Engineer: The target is GTP cyclohydrolase 1 from Pseudomonadota: MATSTRSRRPTRAQAEDAVRVLLRWIGDDATRPGLRKTPARVVGSLDDWFSGYGVDPYEILGGSFQQVGHYRRLVTLRDIDFESHCEHHMAPMIGRIHLAYLPDRRLAGISKLVRVVEAYTRRLQVQERLTAEIARCINDVLEPRGVAVMVEAQHQCMTTRGVHRANVRMVTTEMLGVFQDDDRFRGEFLAAAGR

The starting binder is a nanobody, numbered sequentially along its chain: QVQLQESGGGLVEAGGSLRLSCLGSGLTYRLSGIGWFRQAPGKEREFVASIELILGITNYADSVKGRFTISRDNAKNTVYLQMSSLKPEDTAVYYCAGDLNSRWSVWGQGTQVTVSS

Predicted structure:
Amino acid sequence: MATSTRSRRPTRAQAEDAVRVLLRWIGDDATRPGLRKTPARVVGSLDDWFSGYGVDPYEILGGSFQQVGHYRRLVTLRDIDFESHCEHHMAPMIGRIHLAYLPDRRLAGISKLVRVVEAYTRRLQVQERLTAEIARCINDVLEPRGVAVMVEAQHQCMTTRGVHRANVRMVTTEMLGVFQDDDRFRGEFLAAAGR
Amino acid sequence: QVQLQESGGGLVEAGGSLRLSCLGSGLTYRLSGIGWFRQAPGKEREFVASIELILGITNYADSVKGRFTISRDNAKNTVYLQMSSLKPEDTAVYYCAGDLNSRWSVWGQGTQVTVSS
């Protein structure tokens, strides 16, 4: 059997020690009272922010109850707030996601769609990949007549490190099926997303 | 089920070239990326190259940059590793791996590459 190509996941204590190293790297004293609990708080925050790695989005949508033949209207979820982190510097990427699909045989509950979005956003990400992954998952599992996903977000690496432009929002879209092929569905989606 | 099968290994002289193929079958649309890894006798498996299948982003280990090229042919459901300027140090079993749900969790059986002096 081939051996794993990545090291074992470190213990929580090891993760906290790494935070202490980073605190000393930036020039502070990790032993001062104000920083005593910071390593534990940082590691705990990482658990929350990156909880998507433990989740398979395809399984979230799998087993959806199908309604066929009677519902042929656009299903739209808009203004799904999200927080993610850019894989380049682990900097926050914060914004909103809008999605729609035109059902064929399968309908998903609203909570399952939000959980799919969260599963992908709670990982290190690239915004273009995030957009495509959500669309592809919905398309593959629900087999709809089309899927549209729009992600709009601010990137902290542009506001605090690189370009220093706090008002810039990056917008990415992925459109499949009827949304790619038919201007009416694409227009309906963009209008619903406030465009 | 996603399955991966490597081919194209063999014996080659130093300075030569070889192209490895990674053929996917089954539910390959679930993969986010394909990577090549290698393992020499007595050593740990190491990363060689990868291609992200959504955006096409490629990554290479420093030891192979400029000599190896990863590419894909979606119509054939195949990812290639073109190896050039081969060195005896490149001798290893080469594995194709699939990135499923952000993990290298699908593996082929491996193909031997031997580079003679």

Where does it sit?

Analyst: All structures and binding effects here are computed, not measured. The binder's CDR2 lies against a target helix carrying E128, R129, E133 and R136. CDR1 reaches the target's D56, Y58, R136 and D140, and CDR3 meets its Y53, V55, D56 and R123. Each step is compared with the template, the best design so far.

Engineer: What does Y29Q/E52D do? Y29 in CDR1 rests on target D140, and E52 in CDR2 grazes target R129.

Analyst: It gives a predicted gain and becomes the template. Q29 hydrogen-bonds to target D140 and makes a backbone hydrogen bond with target R136. D52 forms a salt bridge with target R129, perhaps because the shorter acid is better placed. Either swap could be responsible.

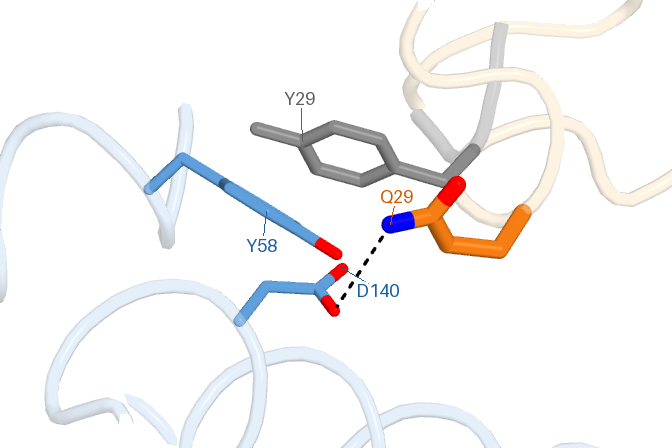
Binder Y29Q near target Y58 and D140, with the old side chain gray, the new one orange and target residues blue. In every panel, a dashed line is a polar contact in that particular model; the description keeps to bonds found in a majority of the models.

Engineer: And S102R in CDR3? The serine touches target Y53 and hydrogen-bonds to target R123.

Analyst: This is a better predicted binder, so the swap is kept. R102 lies against both residues, hydrogen-bonds to the target's L124 backbone and forms a salt bridge with its E133. That reach apparently outweighs repulsion from the target's nearby R123 and R129.

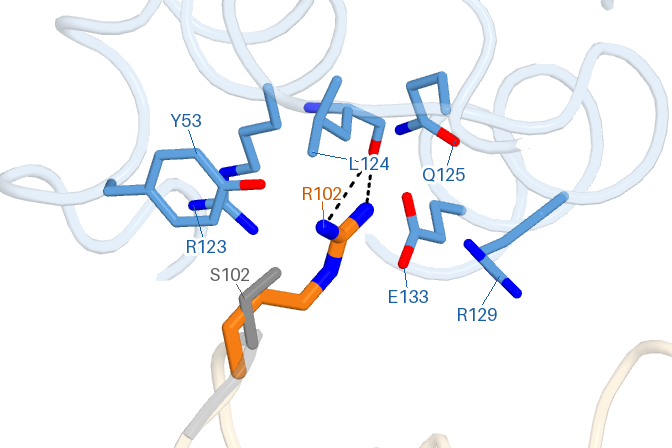
Binder S102R among target Y53, R123, L124, Q125, R129 and E133.

Engineer: What about L53I/N101Q? L53 in CDR2 brushes target R136, while N101 in CDR3 contacts target D56 and hydrogen-bonds to the target's V55 backbone and R123.

Analyst: The predicted loss is large, and no reliable pose emerges. A longer amide may overshoot the asparagine's partners, but the isoleucine could also be at fault.

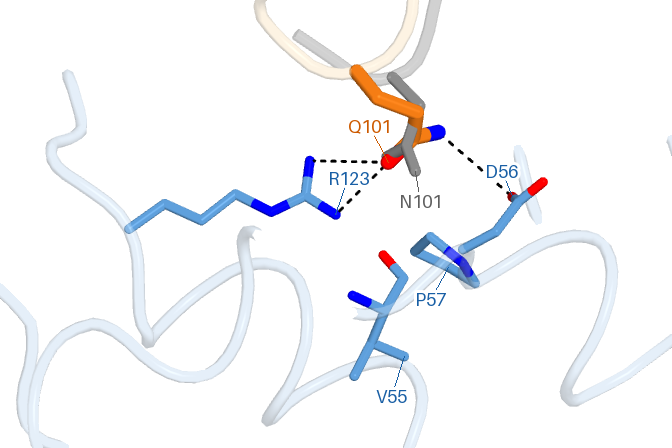
Binder N101Q beside target V55, D56, P57 and R123.

Engineer: L31 in CDR1 only skims target R136. How does L31N fare?

Analyst: It is predicted to bind more weakly. N31 gains a backbone hydrogen bond with target R136, and framework contacts with the target's N-terminus rearrange. These changes don't explain the loss.

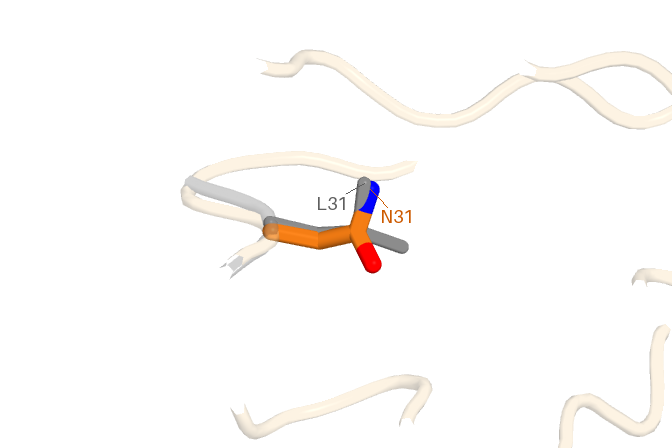
Binder L31N, with no target residue near enough to be drawn.

Engineer: Take N101G/R103K. N101 has its hydrogen bonds, and R103, also in CDR3, sits near the like-charged target R6.

Analyst: The pair is predicted to destabilize the complex. G101 loses those bonds, K103 finds no lasting partner and the pose shifts. Binder R102 also loses its hold on target R123 and L124, so the asparagine may help position the loop.

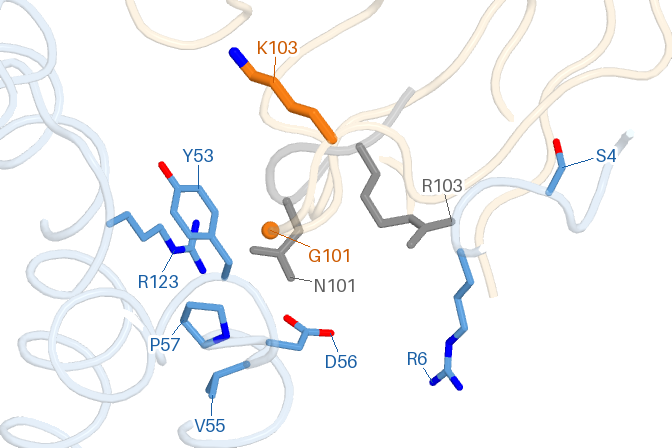
Binder N101G/R103K with target S4, R6, Y53, V55, D56, P57 and R123.

Engineer: Suppose we make I54K/R102Y. I54 in CDR2 lies on target R129 and R136, and R102 bridges to target E133.

Analyst: That is a far poorer predicted binder, with no trustworthy pose. Lysine would bring positive charge between the target's arginines, and tyrosine cannot form the salt bridge. Either could be enough.

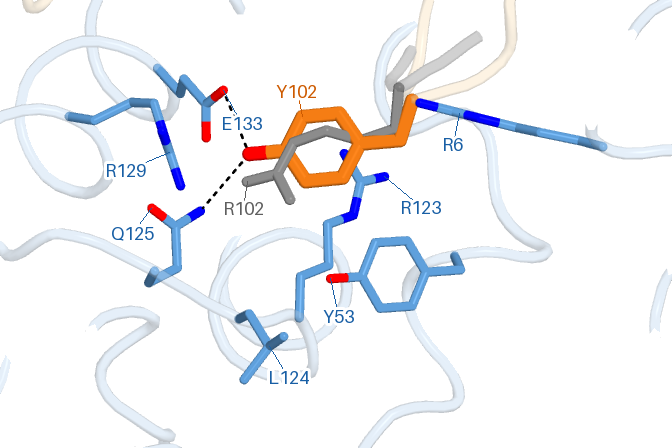
Binder R102Y amid target R6, Y53, R123, L124, Q125, R129 and E133.

Engineer: How about R30S/L53A? R30 in CDR1 pairs with target D56 and leans on target Y58, while L53 has its faint contact with target R136.

Analyst: It is predicted to bind much more weakly. S30 still touches target Y58 but loses the salt bridge, and A53 still brushes target R136. The missing charge pair is the visible suspect, though shrinking binder position 53 may matter too.

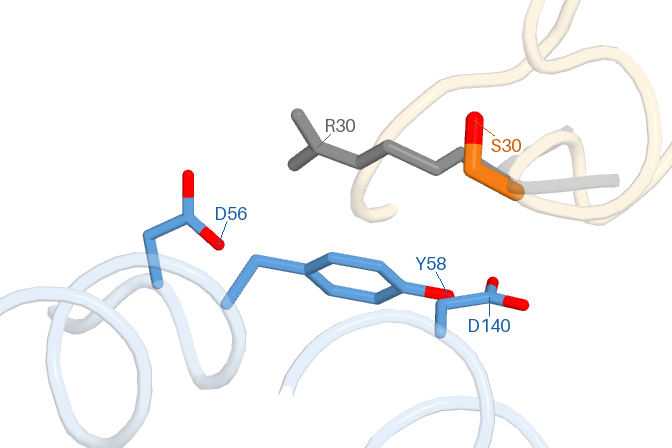
Binder R30S near target D56, Y58 and D140.

Engineer: What comes of I54L/N101D? I54 covers target R129 and R136, and N101 bonds to target V55 and R123.

Analyst: A predicted loss. L54 trades target R129 for A132 and E133, keeping R136. D101 forms a salt bridge with target R123 but loses the bond to the target's V55 backbone. This step cannot separate the two effects.

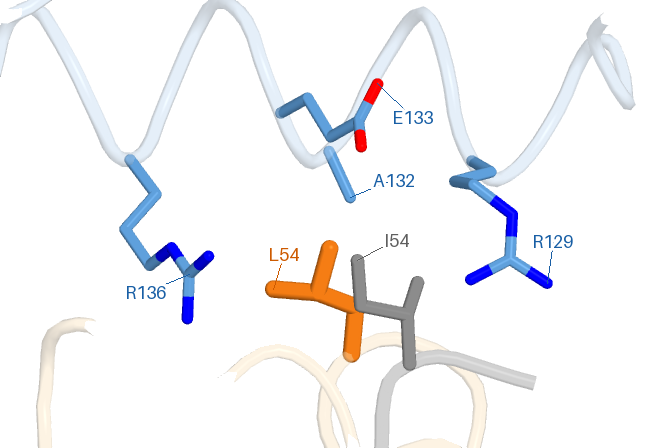
Binder I54L against target R129, A132, E133 and R136.

Engineer: And N101I alone, replacing the amide that links target V55 and R123?

Analyst: It is predicted to destabilize the complex severely, leaving no dependable pose. Isoleucine's branched, nonpolar side chain cannot hydrogen-bond, which probably makes it a poor fit for this polar spot.

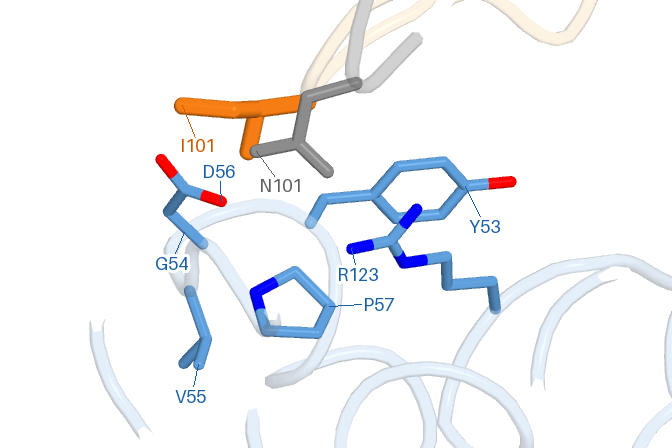
Binder N101I with target Y53, G54, V55, D56, P57 and R123.

Engineer: What about N101D by itself, at that same link beside target D56?

Analyst: It makes a poorer predicted binder. D101 gains the salt bridge with target R123, but sits close to the negative target D56 and cannot donate a side-chain hydrogen bond to the target's V55 backbone. The site seems to suit a short, neutral amide that both donates and accepts.

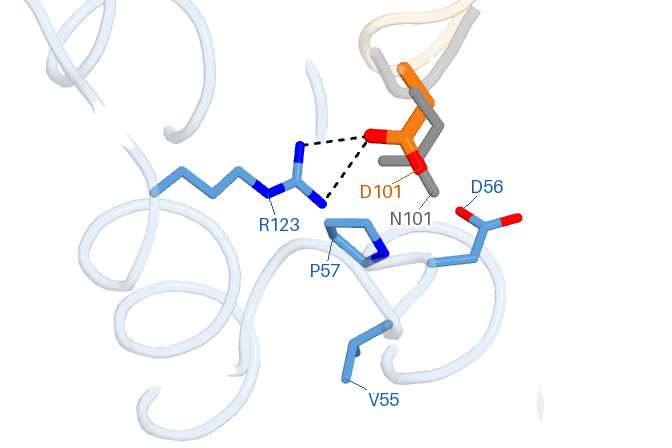
Binder N101D beside target V55, D56, P57 and R123.

Engineer: In CDR1, R30 contacts target D56 and Y58, and L31 grazes target R136. What does R30Y/L31V do?

Analyst: The design is predicted to bind more weakly. Y30 keeps the contact with target Y58, and V31 stays marginal. As with serine, the salt bridge to target D56 disappears, which suggests the charge matters, although neither swap at binder position 30 comes alone.

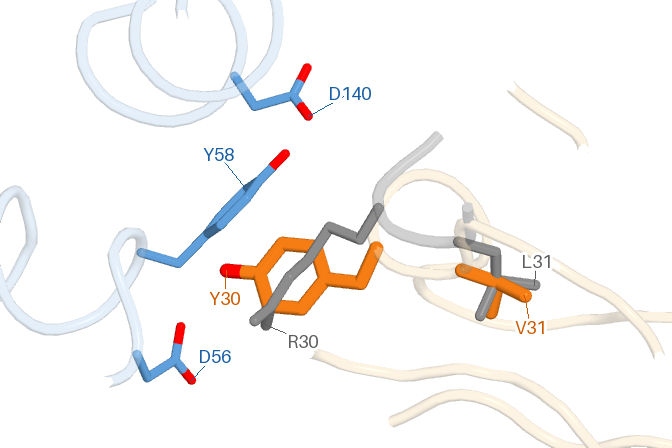
Binder R30Y/L31V near target D56, Y58 and D140.

Engineer: R102G removes the side chain that spans target Y53, R123, L124 and E133. What follows?

Analyst: A predicted loss. G102 only brushes target Y53 and R123, the pose moves, and binder N101 loses its bond to target V55. The arginine and asparagine appear to support each other.

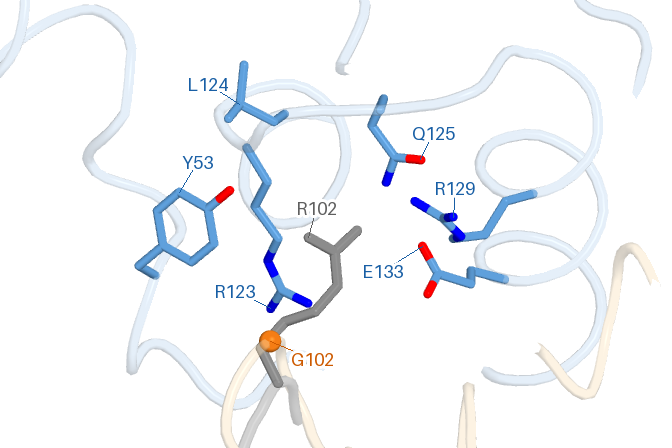
Binder R102G among target Y53, R123, L124, Q125, R129 and E133.

Engineer: Consider Q29Y/L53F. In the template, Q29 rests on target D140 and L53 skims target R136.

Analyst: This is predicted to stabilize the complex and becomes the template. The restored Y29 contacts target Y58 and D140 and makes a backbone hydrogen bond with target R136, as does binder L31. F53 remains marginal, but binder I54 now reaches target A132. Broader aromatic packing may help, though neither swap is isolated.

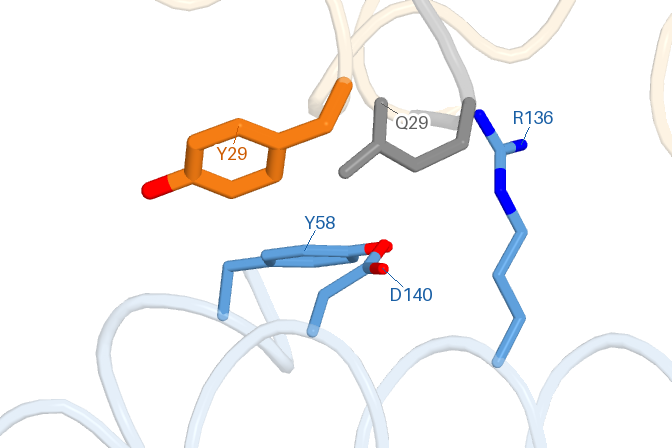
Binder Q29Y with target Y58, R136 and D140.

Engineer: What of L55Q/R102Q? L55 in CDR2 lies on target E128 and R129, and R102 holds target R123, L124 and E133.

Analyst: It brings a large predicted loss. Q55 touches only target R129, while Q102 just hydrogen-bonds to target R123. Losing both the leucine's packing and the arginine's salt bridge is the likely cost.

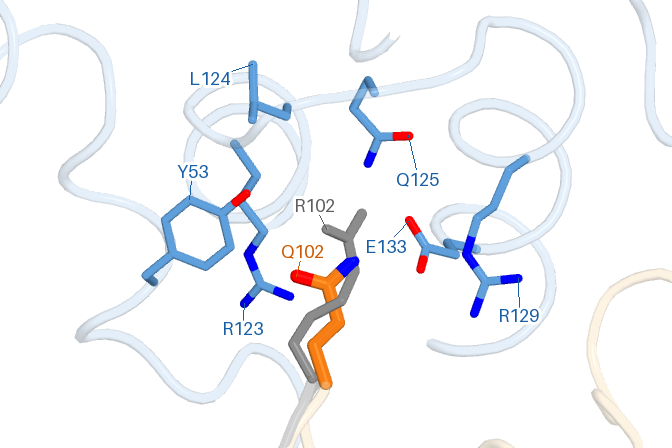
Binder R102Q amid target Y53, R123, L124, Q125, R129 and E133.

Engineer: And L31K/S32T/D52Q? L31 has a backbone bond with target R136, S32 in CDR1 grazes that residue, and D52 pairs with target R129.

Analyst: The result is a much poorer predicted binder without a credible pose. Adding a positive charge and removing a negative one plausibly clashes with this arginine-rich helix, but no single swap can be blamed.

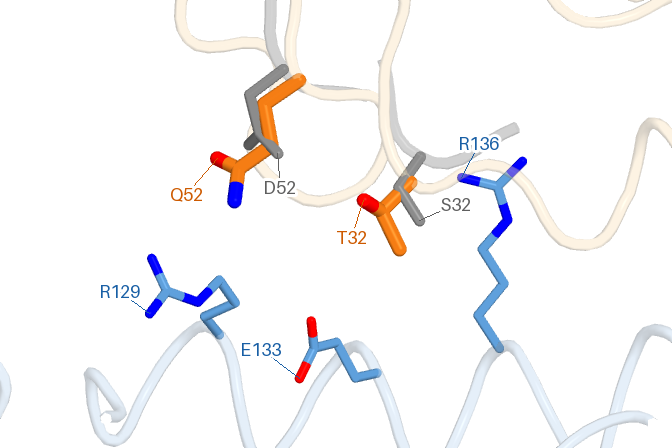
Binder D52Q/S32T near target R129, E133 and R136.

Engineer: I57T/D99E/L100I changes one CDR2 residue and two in CDR3, none in steady contact with the target. Does it register?

Analyst: It is predicted to bind more tightly, and all three swaps enter the template. E99 just reaches target R129, while T57 and I100 still make no lasting contact. A longer acid near that arginine might help, but the contacts explain little.

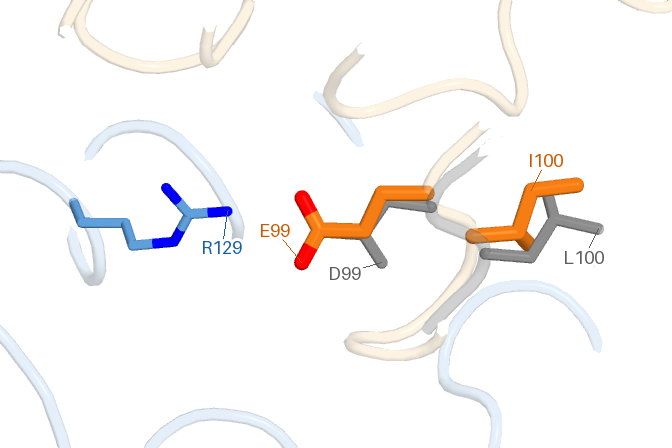
Binder D99E/L100I with target R129.

Engineer: How does L31N/S32K fare? L31 has its backbone bond with target R136, and S32 brushes target R129 and R136.

Analyst: It is predicted to destabilize the complex. K32 gains a salt bridge with target D140 and a hydrogen bond with target Y58, but binder N31 and Y29 lose their backbone bonds with target R136. Since L31N is also a predicted loss alone, the lysine's own effect is unclear.

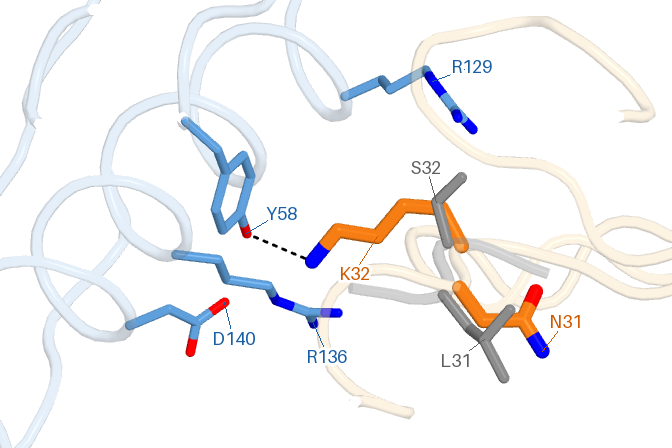
Binder S32K/L31N among target Y58, R129, R136 and D140.

Engineer: And L55F/R102L? L55 sits on target E128 and R129, and R102 engages target R123, L124 and E133.

Analyst: That is a poorer predicted binder. F55 keeps the leucine's partners, and L102 lies against target Y53 and R123 but loses the links to L124 and E133. Packing alone probably cannot replace those bonds, though the phenylalanine may contribute.

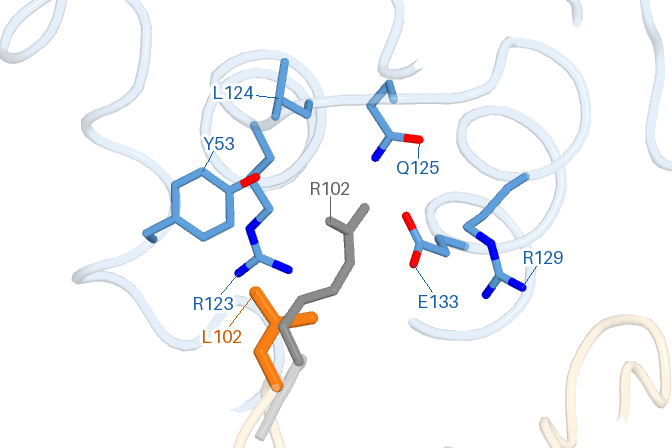
Binder R102L beside target Y53, R123, L124, Q125, R129 and E133.

Engineer: Which design is best overall?

Analyst: The one carrying E52D/L53F/I57T/D99E/L100I/S102R, a far better predicted binder than the start, with a confidently modelled interface: QVQLQESGGGLVEAGGSLRLSCLGSGLTYRLSGIGWFRQAPGKEREFVASIDFILGTTNYADSVKGRFTISRDNAKNTVYLQMSSLKPEDTAVYYCAGEINRRWSVWGQGTQVTVSS

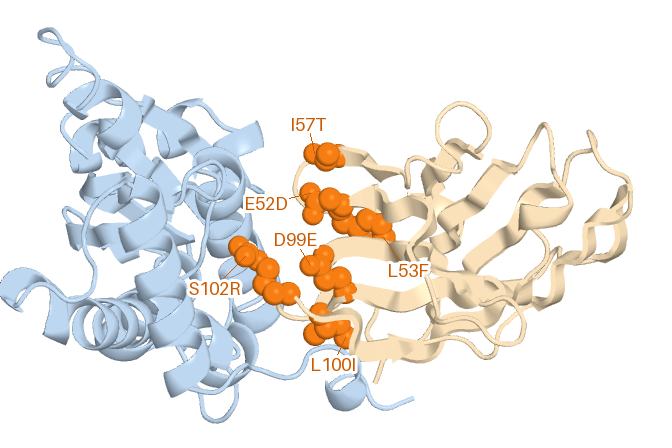
The whole final complex, with the target pale blue, the binder pale orange and side chains that differ from the start as orange spheres.

Engineer: So what does this target want from a binder?

Analyst: The clearest support from the predictions is in CDR3. They favor asparagine at binder position 101, linking the target's V55 backbone and R123, and arginine at 102, reaching its L124 backbone and E133. Single swaps also favor leucine over asparagine at binder position 31.

On evidence from combined swaps, they favor arginine at binder position 30 for target D56 and aspartate at 52 for target R129. Nonpolar side chains at binder positions 54 and 55 cover the target helix, and tyrosine at 29 spans target Y58 and D140.

They disfavor an acid or a nonpolar side chain at binder position 101, shrinking 102 and, less certainly, lysine at 31 or 54 near target R136. A new salt bridge does not guarantee a predicted gain when existing hydrogen bonds are lost with it.